Scientist: What surface does this nanobody cover on Jac1, the mitochondrial J-type co-chaperone of Schizosaccharomyces pombe?

Target: FHSSSCQSEAKNFYKQFEGDISDPPPKGPFDIDLGALKSSYLRKMKTLHPDVAQGKDAALAQRDSAELSKAYNTLKAPLTRAEYILQLQGINPVSEDISNSDPEFLMEIMDVHENISASRDSPEKLLQLSQENQGRKVQEINEIRKAMESSNWDSALLYVNRLRYWNTIDKILHDL

Starting binder: EVQLVESGGGLVQPGGSLTLSCAASGSIFSINALAWYRQAPGKKRELVAGITSGGSTVYMDSVKGRFTISRDNAKNSVYLQMNSLRAEDTAVYYCAKVGFYLRGPFDYWGQGTLVTVSS

Here is the predicted structure of the unmutated complex.
């Protein structure tokens, strides 16, 4: 047995920014100071610039900068941050079972699709639907924060799946 | 303003019927799924029936075939026709926007309307 769980054992993205951001839940908060994260990212990227390296050192700098960029992009967005935290807890963040067991969520989904379909030719209504979808995302993020800071991993997974769905709705509305 | 006003509850014998009404503000009504919830003494509030802004409906299993939810866009109103009532239907019934209002305590919940099914 090797490395099928390698991502959770190999490199912790939070350690790439150690000293500049807090530890992940359960030790620290779910929220990250995005200004501190960005400043740390930009400062560390300057030291990894391949132009100042030679041969093998340039190749290592390129690999290390790609890894730092992956860590930054993962942690800066609430959905990918939450998915990563679940992975640190040994939980597969992708699950299809949860949406089928919640009739209220299914009704919200049905209503959103009906409204999108009815509003395809109305920029004003599409804007309103987008604004309401941002409200749904904020609510799911609030529930993720609560669940992770109380170590309720089953609840965290539930709300991560809901947030992923609302991010998909954002893409649908953007592409109209 | 966000206003949902329930009415139509009362005392009824088993097998009887009641119609509940929910008057909603136009901004809540026009683009939101609305639902009837109920809470019996000592139990958690539960979804009874819901209706989307486009008219699609959902029912909990125990009320299918007995309850009918409908909406009247001209009156900004949602109705719950309850037939073949049983003792287990006794509860305070609430009308609410589906989603954001369900995750808090009584935030955005009205007083509800009491339905008592008793012999």
């Amino acid at each position: 047995f090797h490395s099928s769980s390698c991502q959770s054992e190999a490199k912790n993205f939070y350690k790439q920014f150690e000293g500049d951001i807090s530890d992940p839940p359960p030790k620290g908060p779910f929220d990250i100071d995005l200004g501190a994260l960005k400043s740390s990212y930009l400062r560390k990227m300057k030291t990894l610039h391949p132009d100042v390296a030679q041969g093998k050192d340039a190749a290592l700098a390129q690999r290390d900068s790609a890894e730092l960029s992956k860590a930054y992009n993962t942690l800066k967005a609430p959905l990918t941050r939450a998915e990563y935290i679940l992975q640190l807890q040994g939980i597969n963040p992708v699950s299809e079972d949860i949406s089928n067991s919640d009739p209220e969520f299914l009704m919200e989904i049905m209503d959103v699709h009906e409204n999108i379909s009815a509003s395809r030719d109305s920029p004003e209504k599409l804007l309103q639907l987008s604004q309401e979808n941002q409200g749904r995302k904020v609510q799911e993020i609030n529930e993720i924060r609560k669940a992770m800071e109380s170590s309720n991993w089953d609840s965290a997974l539930l709300y991560v799946n809901r947030l992923r769905y609302w991010n998909t709705i954002d893409k649908i509305l953007h592409d109209l | 303003e966000v206003q949902l006003v329930e009415s139509g509850g009362g005392l009824v014998q088993p097998g009887g019927s009641l119609t509940l009404s929910c008057a909603a503000s136009g901004s809540i009504f026009s683009i939101n799924a609305l639902a009837w919830y109920r809470q019996a003494p000592g139990k958690k509030r539960e979804l009874v029936a819901g209706i989307t802004s486009g008219g699609s409906t959902v029912y909990m299993d125990s009320v299918k075939g007995r309850f009918t939810i409908s909406r009247d866009n001209a009156k900004n109103s949602v109705y719950l026709q309850m037939n073949s009532l049983r003792a287990e239907d006794t509860a305070v019934y609430y009308c609410a926007k589906v989603g954001f209002y369900l995750r808090g305590p009584f935030d955005y919940w009205g007083q509800g309307t009491l339905v008592t099914v008793s012999s």

Colleague: Mainly a helical patch where the target's Met107 and Met110 lie among acidic Glu104, Glu108, Asp111 and Glu114. Numbering is sequential along each chain, not an antibody scheme. All structures and binding outcomes here are computed predictions, not measurements.

Scientist: Binder Ile31 in CDR1 meets target Asn115 and Gln128. In CDR3, Phe100 has no stable contact and Leu102 rests against target Glu104. Does I31R/F100W/L102K disrupt association?

Colleague: No, predicted association is promoted, making this the current lead. Arg31 keeps a backbone hydrogen bond to target Asn115 and adds a salt bridge to Glu132. Trp100 lies against target Arg136 and Gln139, while Lys102 disengages. Reaching this second helical stretch probably helps, though the mutations' contributions can't be separated.

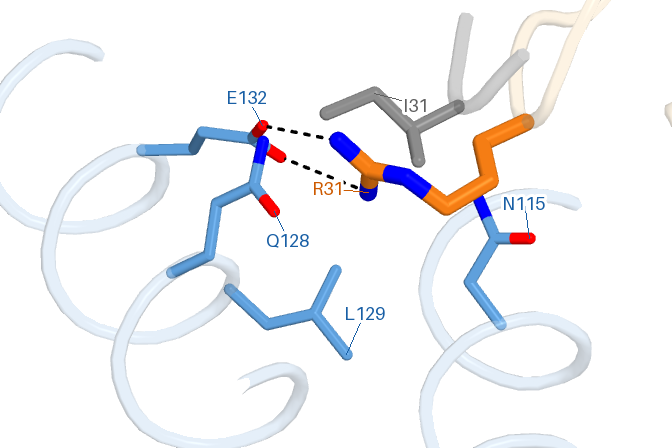
I31R with target Asn115, Gln128 and Glu132, showing the old side chain in gray, the new in orange and target residues in blue. Each close-up shows one of several predicted models, with close polar atoms joined by dashes; the description keeps to bonds found in a majority of the models.

Scientist: Besides Arg31's contacts, binder Ala33 hydrogen-bonds through its backbone to target Asp111, Val98 meets target Glu104, and Pro105 is unengaged. How does binding shift with R31S/A33Y/V98R/P105Y?

Colleague: Slightly downward in the prediction, so the lead stands. The binder repositions, with Tyr33 against target Met107, Glu108 and Asp111, and Arg98 pairing with target Glu104. Losing Arg31's bonds may offset those gains.

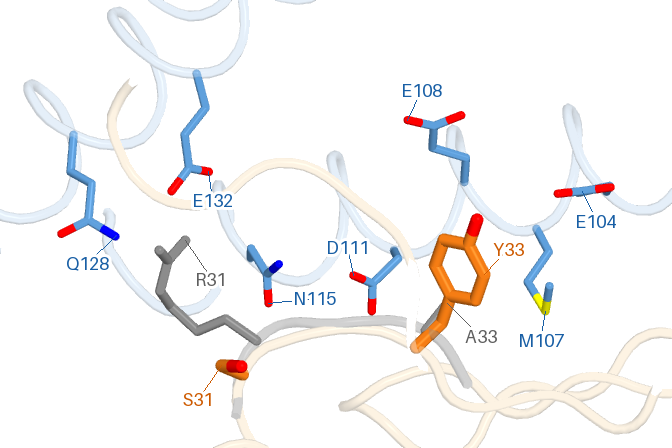
A33Y and R31S with target Met107, Asp111, Asn115 and Glu132.

Scientist: What happens if we go with A33W/V98Y, replacing those same neighbors of target Asp111 and Glu104?

Colleague: Predicted binding gets slightly weaker, and neither is kept. Trp33 covers target Glu104, Met107 and Asp111 and hydrogen-bonds to Glu108, but Tyr98 finds no lasting partner, which may cancel any benefit.

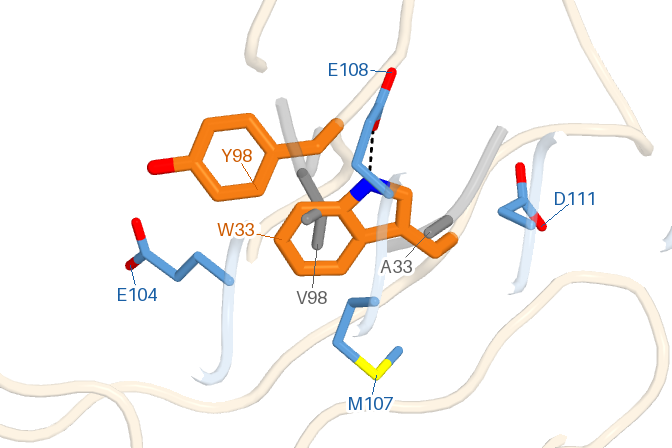
A33W/V98Y with target Glu104, Met107, Glu108 and Asp111.

Scientist: Binder Asn32 grazes target Asp111 beside Ala33, and Arg103 grazes target Gln139. Is N32Y/A33W/R103Y predicted to bind more strongly?

Colleague: No, it appears to bind far more weakly and is dropped. The binder can't be placed reliably, so contacts offer no explanation.

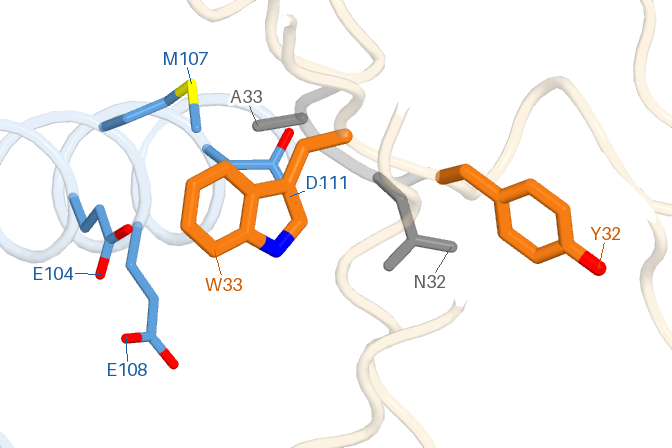
A33W and N32Y with target Glu104, Met107, Glu108 and Asp111.

Scientist: Binder Val98 meets target Glu104, Arg103 skims target Gln139, and Phe106 has no partner. Is V98R/R103Y/F106M an improvement or a regression?

Colleague: Neither; it is predicted to be on par, and the lead stays. In a shifted pose, Arg98 forms a salt bridge with target Glu104 while Arg31 loses target Asn115 and Glu132, plausibly an even trade.

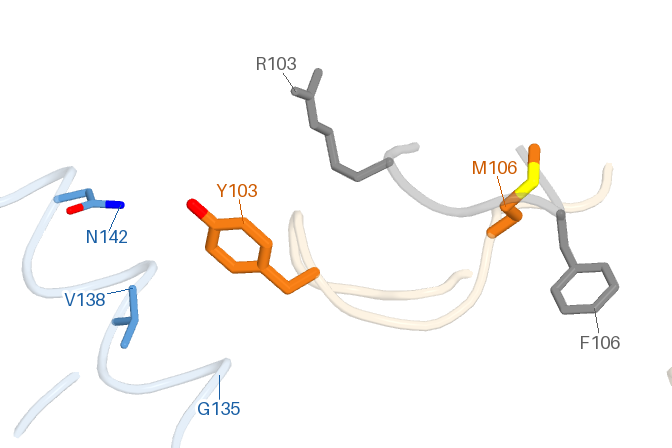
R103Y and F106M with target Gly135, Val138 and Asn142, the old binder overlaid on the new pose.

Scientist: R103Y/Y108V changes that lightly engaged arginine and binder Tyr108, which lacks a lasting contact. Should it keep, gain or lose binding?

Colleague: It is expected to lose a great deal, so it is set aside. No dependable pose emerges, leaving the cause unclear.

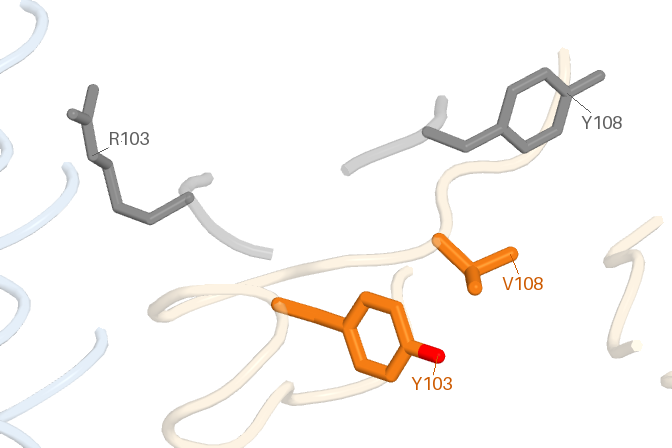
R103Y/Y108V, the old binder overlaid on the new pose, with no target residue close enough to draw.

Scientist: Binder Ile28 and Gly104 are unengaged, while Ala33 and Val98 still meet target Asp111 and Glu104. Does I28T/A33W/V98R/G104T disrupt association?

Colleague: No, modelled association is promoted, and this becomes the current lead. Trp33 covers target Met107 and Asp111, Arg98 pairs with target Glu104, and binder Trp100 and Lys102 engage target Glu132. A broad ring over methionine and a complementary charge nearby probably suit this patch, although neither is isolated here.

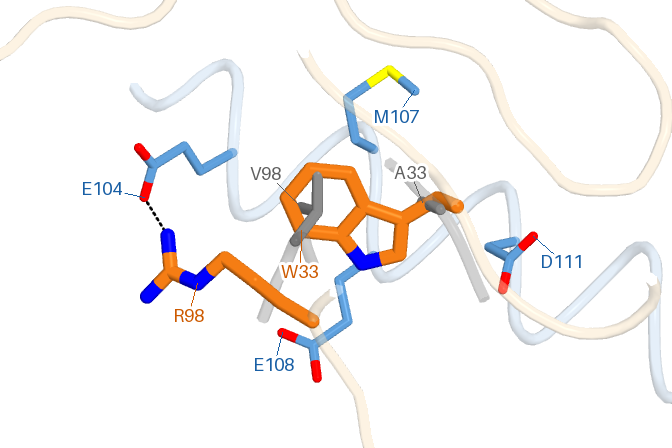
A33W and V98R with target Glu104, Met107, Glu108 and Asp111.

Scientist: Binder Arg31 holds target Asn115 and Glu132, while Tyr108 holds nothing. How does binding shift, if at all, with R31E/Y108V?

Colleague: It doesn't shift appreciably in the prediction, so the lead remains. Glu31 only brushes target Asp111 and Asn115. Tolerating this charge reversal suggests that the salt bridge is dispensable here.

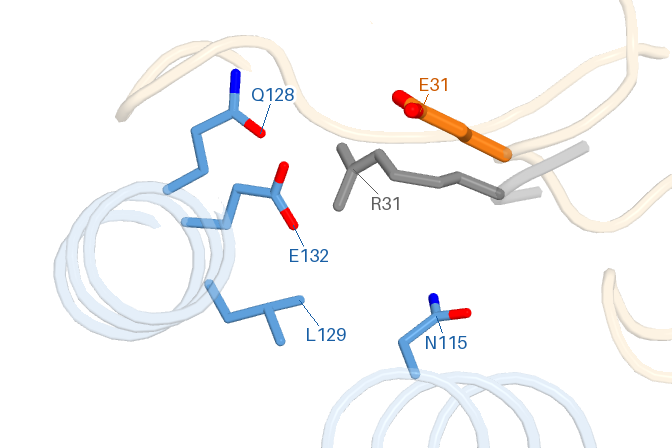
R31E with target Asn115, Gln128, Leu129 and Glu132.

Scientist: Binder Trp33 lies over target Met107 and Asp111. What happens with W33Y alone?

Colleague: Predicted binding gets much weaker, so tryptophan stays. Tyrosine reaches the same target residues plus Glu108, but binder Thr52 loses packing, Arg31 loses its salt bridge, and Arg98 nears the target's like-charged Arg136 while pairing with Glu108. The larger ring may seat the surrounding loops better.

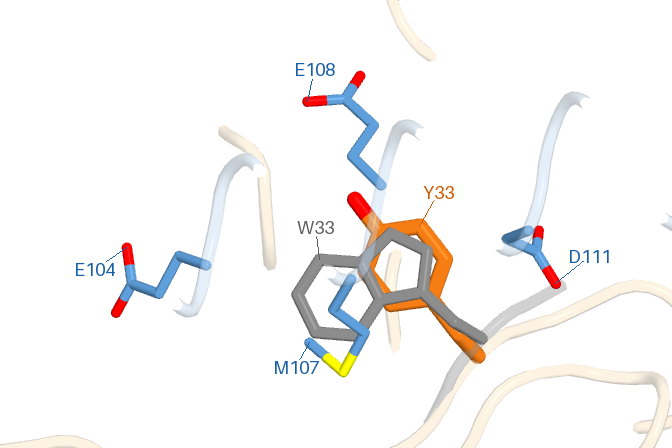
W33Y with target Glu104, Met107, Glu108 and Asp111.

Scientist: Binder Arg31 bonds to target Asn115 and Glu132, and Tyr101 has no regular partner. Is R31S/Y101S predicted to bind more strongly?

Colleague: No, it appears far weaker and is discarded. Neither serine engages, the binder moves, and its Tyr37 and Thr52 lose packing. Since replacing Arg31 can be tolerated, Tyr101 may support the loop's shape, but that isn't isolated.

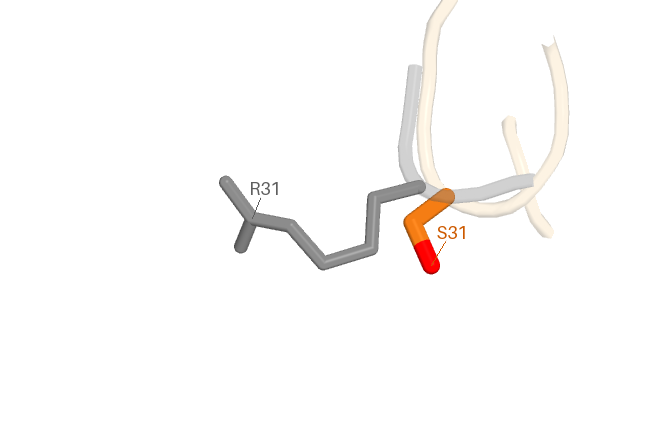
R31S, the old binder overlaid on the new pose, with no target residue within drawing range.

Scientist: Binder Arg103 now rests on target Gln134 and Gly135, with Phe106 still unengaged. Is R103Y/F106M an improvement or a regression?

Colleague: A slight predicted improvement, and now the current lead. Tyr103 lies against target Gln131 and Gln134, while Met106 stays off the target. The ring may suit those flat amides in this setting, though earlier designs containing it are level or far worse.

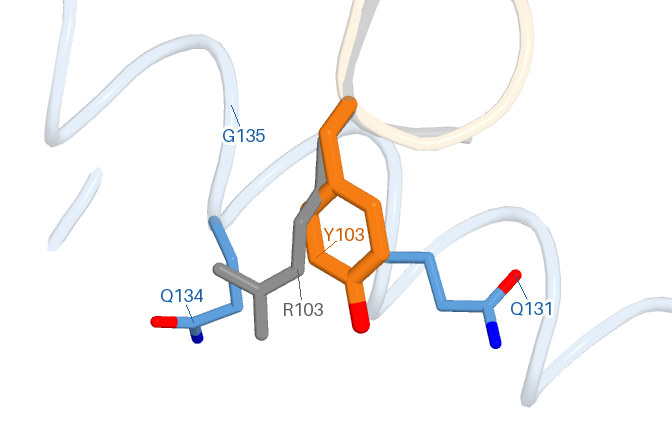
R103Y with target Gln131, Gln134 and Gly135.

Scientist: Binder Asn32 only skims target Asp111. Is N32R expected to keep, gain or lose binding?

Colleague: It is expected to lose binding, so the lead holds. Arg32 bonds to target Asn115 and Glu132, but binder Arg31 gives up that salt bridge and approaches target Lys125. The arginines may compete for one acid, leaving one beside a repelling charge.

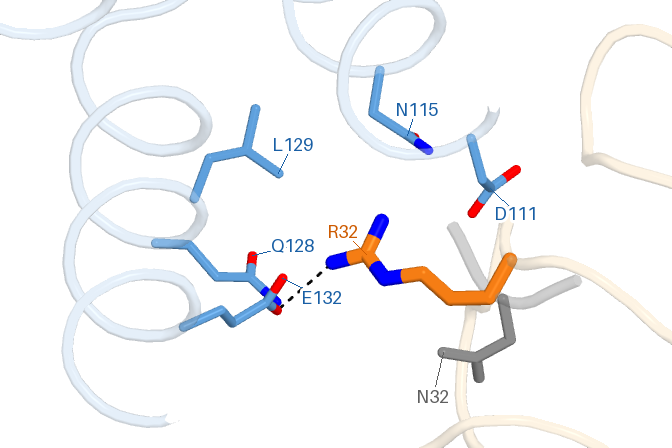
N32R with target Asp111, Asn115 and Glu132.

Scientist: Binder Trp33 covers target Glu104, Met107 and Asp111. Thr52 in CDR2 meets target Met110 and Asp111 and hydrogen-bonds to Glu114. Does W33H/T52N disrupt association?

Colleague: Yes, predicted association is severely disrupted, and the pair is dropped. There is no trustworthy pose to inspect, but more polar side chains plausibly suit the methionines poorly.

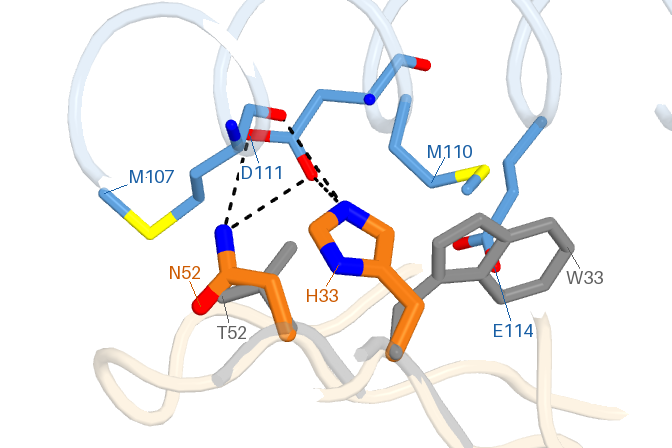
W33H/T52N with target Met107, Met110, Asp111 and Glu114, the old binder overlaid on the new pose.

Scientist: Binder Arg31 still holds target Asn115 and Glu132, Pro105 brushes target Gln139, and Tyr108 is unengaged. How does binding shift with R31E/P105Y/Y108V?

Colleague: Downward in the prediction, leaving the lead unchanged. Glu31 loses those bonds, and Tyr105 only grazes target Glu108. Since R31E/Y108V is neutral in the previous lead, losing proline's rigidity may matter, though the backgrounds differ.

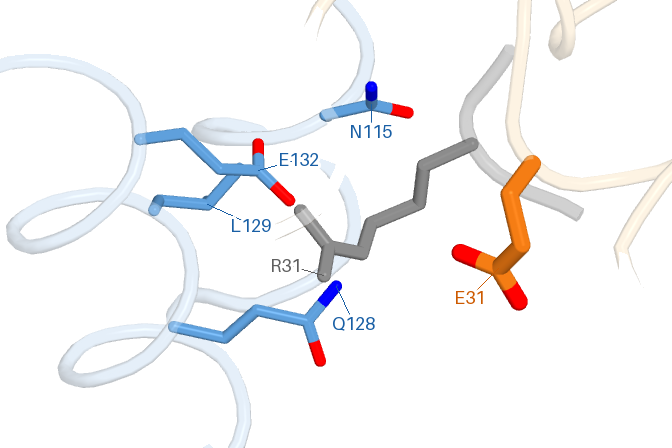
R31E with target Asn115, Gln128, Leu129 and Glu132.

Scientist: Binder Ser27 and Lys97 lack stable contacts, and Asn32 just reaches target Asp111. What happens if we go with S27F/N32R/K97T?

Colleague: Predicted binding improves, and this becomes the current lead. Phe27 and Thr97 stay off the target, and Arg32 merely brushes target Asp111, but binder Ala35 and Thr52 now press against target Met107. Since N32R alone is unfavorable, its companions probably help indirectly, perhaps by repositioning the loops.

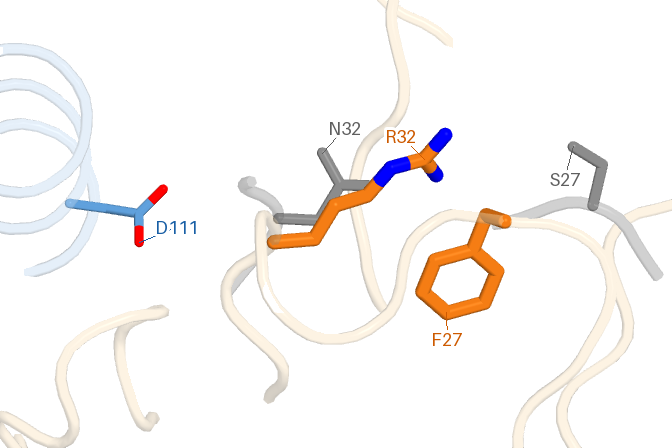
N32R and S27F with target Asp111.

Scientist: Binder Lys102 lightly contacts target Gln131 and Glu132. Is K102H predicted to bind more strongly?

Colleague: No, it appears to bind more weakly, so lysine stays. His102 hydrogen-bonds to target Gln131 and, backbone to backbone, Glu132. However, binder Trp33 loses its bond to target Glu108, and Ala35 and Val58 lose target Met107 and Leu106, respectively. Gains at the edge may come at the center's expense.

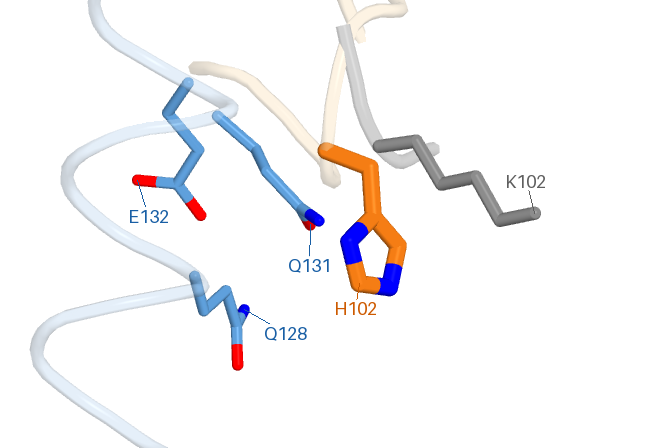
K102H with target Gln128, Gln131 and Glu132.

Scientist: Binder Ala35 meets target Met107, Gly54's backbone bonds to target Glu114, and Tyr103 rests on target Gln131 and Gln134. Is A35L/G54Y/Y103E an improvement or a regression?

Colleague: A large predicted regression, with no credible pose, so it is rejected. Enlarging small interface residues may cause crowding, but losing the tyrosine could also contribute.

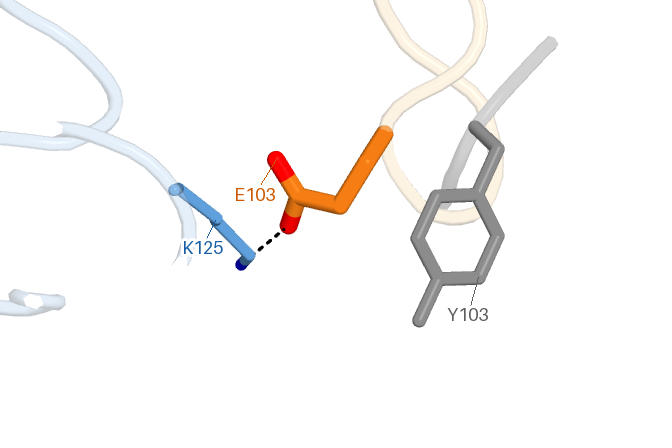
Y103E with target Lys125, the old binder overlaid on the new pose.

Scientist: Which design is best overall?

Colleague: The current lead, carrying S27F/I28T/I31R/N32R/A33W/K97T/V98R/F100W/L102K/R103Y/G104T/F106M. It is predicted to bind far better than the start, with a confidently modelled interface.

Its sequence: EVQLVESGGGLVQPGGSLTLSCAASGFTFSRRWLAWYRQAPGKKRELVAGITSGGSTVYMDSVKGRFTISRDNAKNSVYLQMNSLRAEDTAVYYCATRGWYKYTPMDYWGQGTLVTVSS

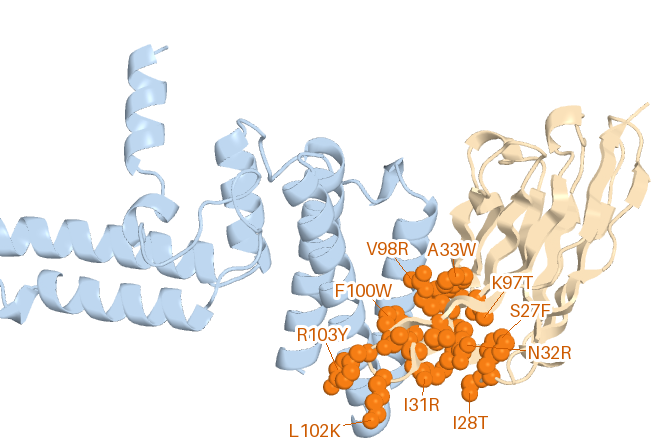
The whole final complex, with the target pale blue, the binder pale orange and side chains that differ from the start as orange spheres.

Scientist: So what does this target want from a binder?

Colleague: The predictions favor covering its methionines while hydrogen-bonding to the surrounding acids. Binder Trp33, clearly preferred to tyrosine, joins small Ala35 and Thr52 over target Met107. Nonpolar binder Leu47 and Val58 cover target Pro103, and binder Tyr37 bonds to target Glu104. In CDR2, compact Thr52, Ser53, Gly54 and Ser56 supply hydrogen bonds to target Asp111, Glu114 and Asn115.

In CDR3, the favored designs lay aromatic Trp100 and Tyr103, along with Pro105, against the target's stretch from Gln131 to Gln139, although that evidence comes from combined mutations. Salt bridges are less dependable guides: binder Arg31 can be replaced in one setting, and Arg98 appears in better, level and slightly worse designs.

The predictions argue against shrinking binder Trp33 or gaining peripheral bonds at the cost of central packing. More tentatively, they disfavor enlarging binder Ala35 and Gly54 or replacing Tyr101 and Pro105.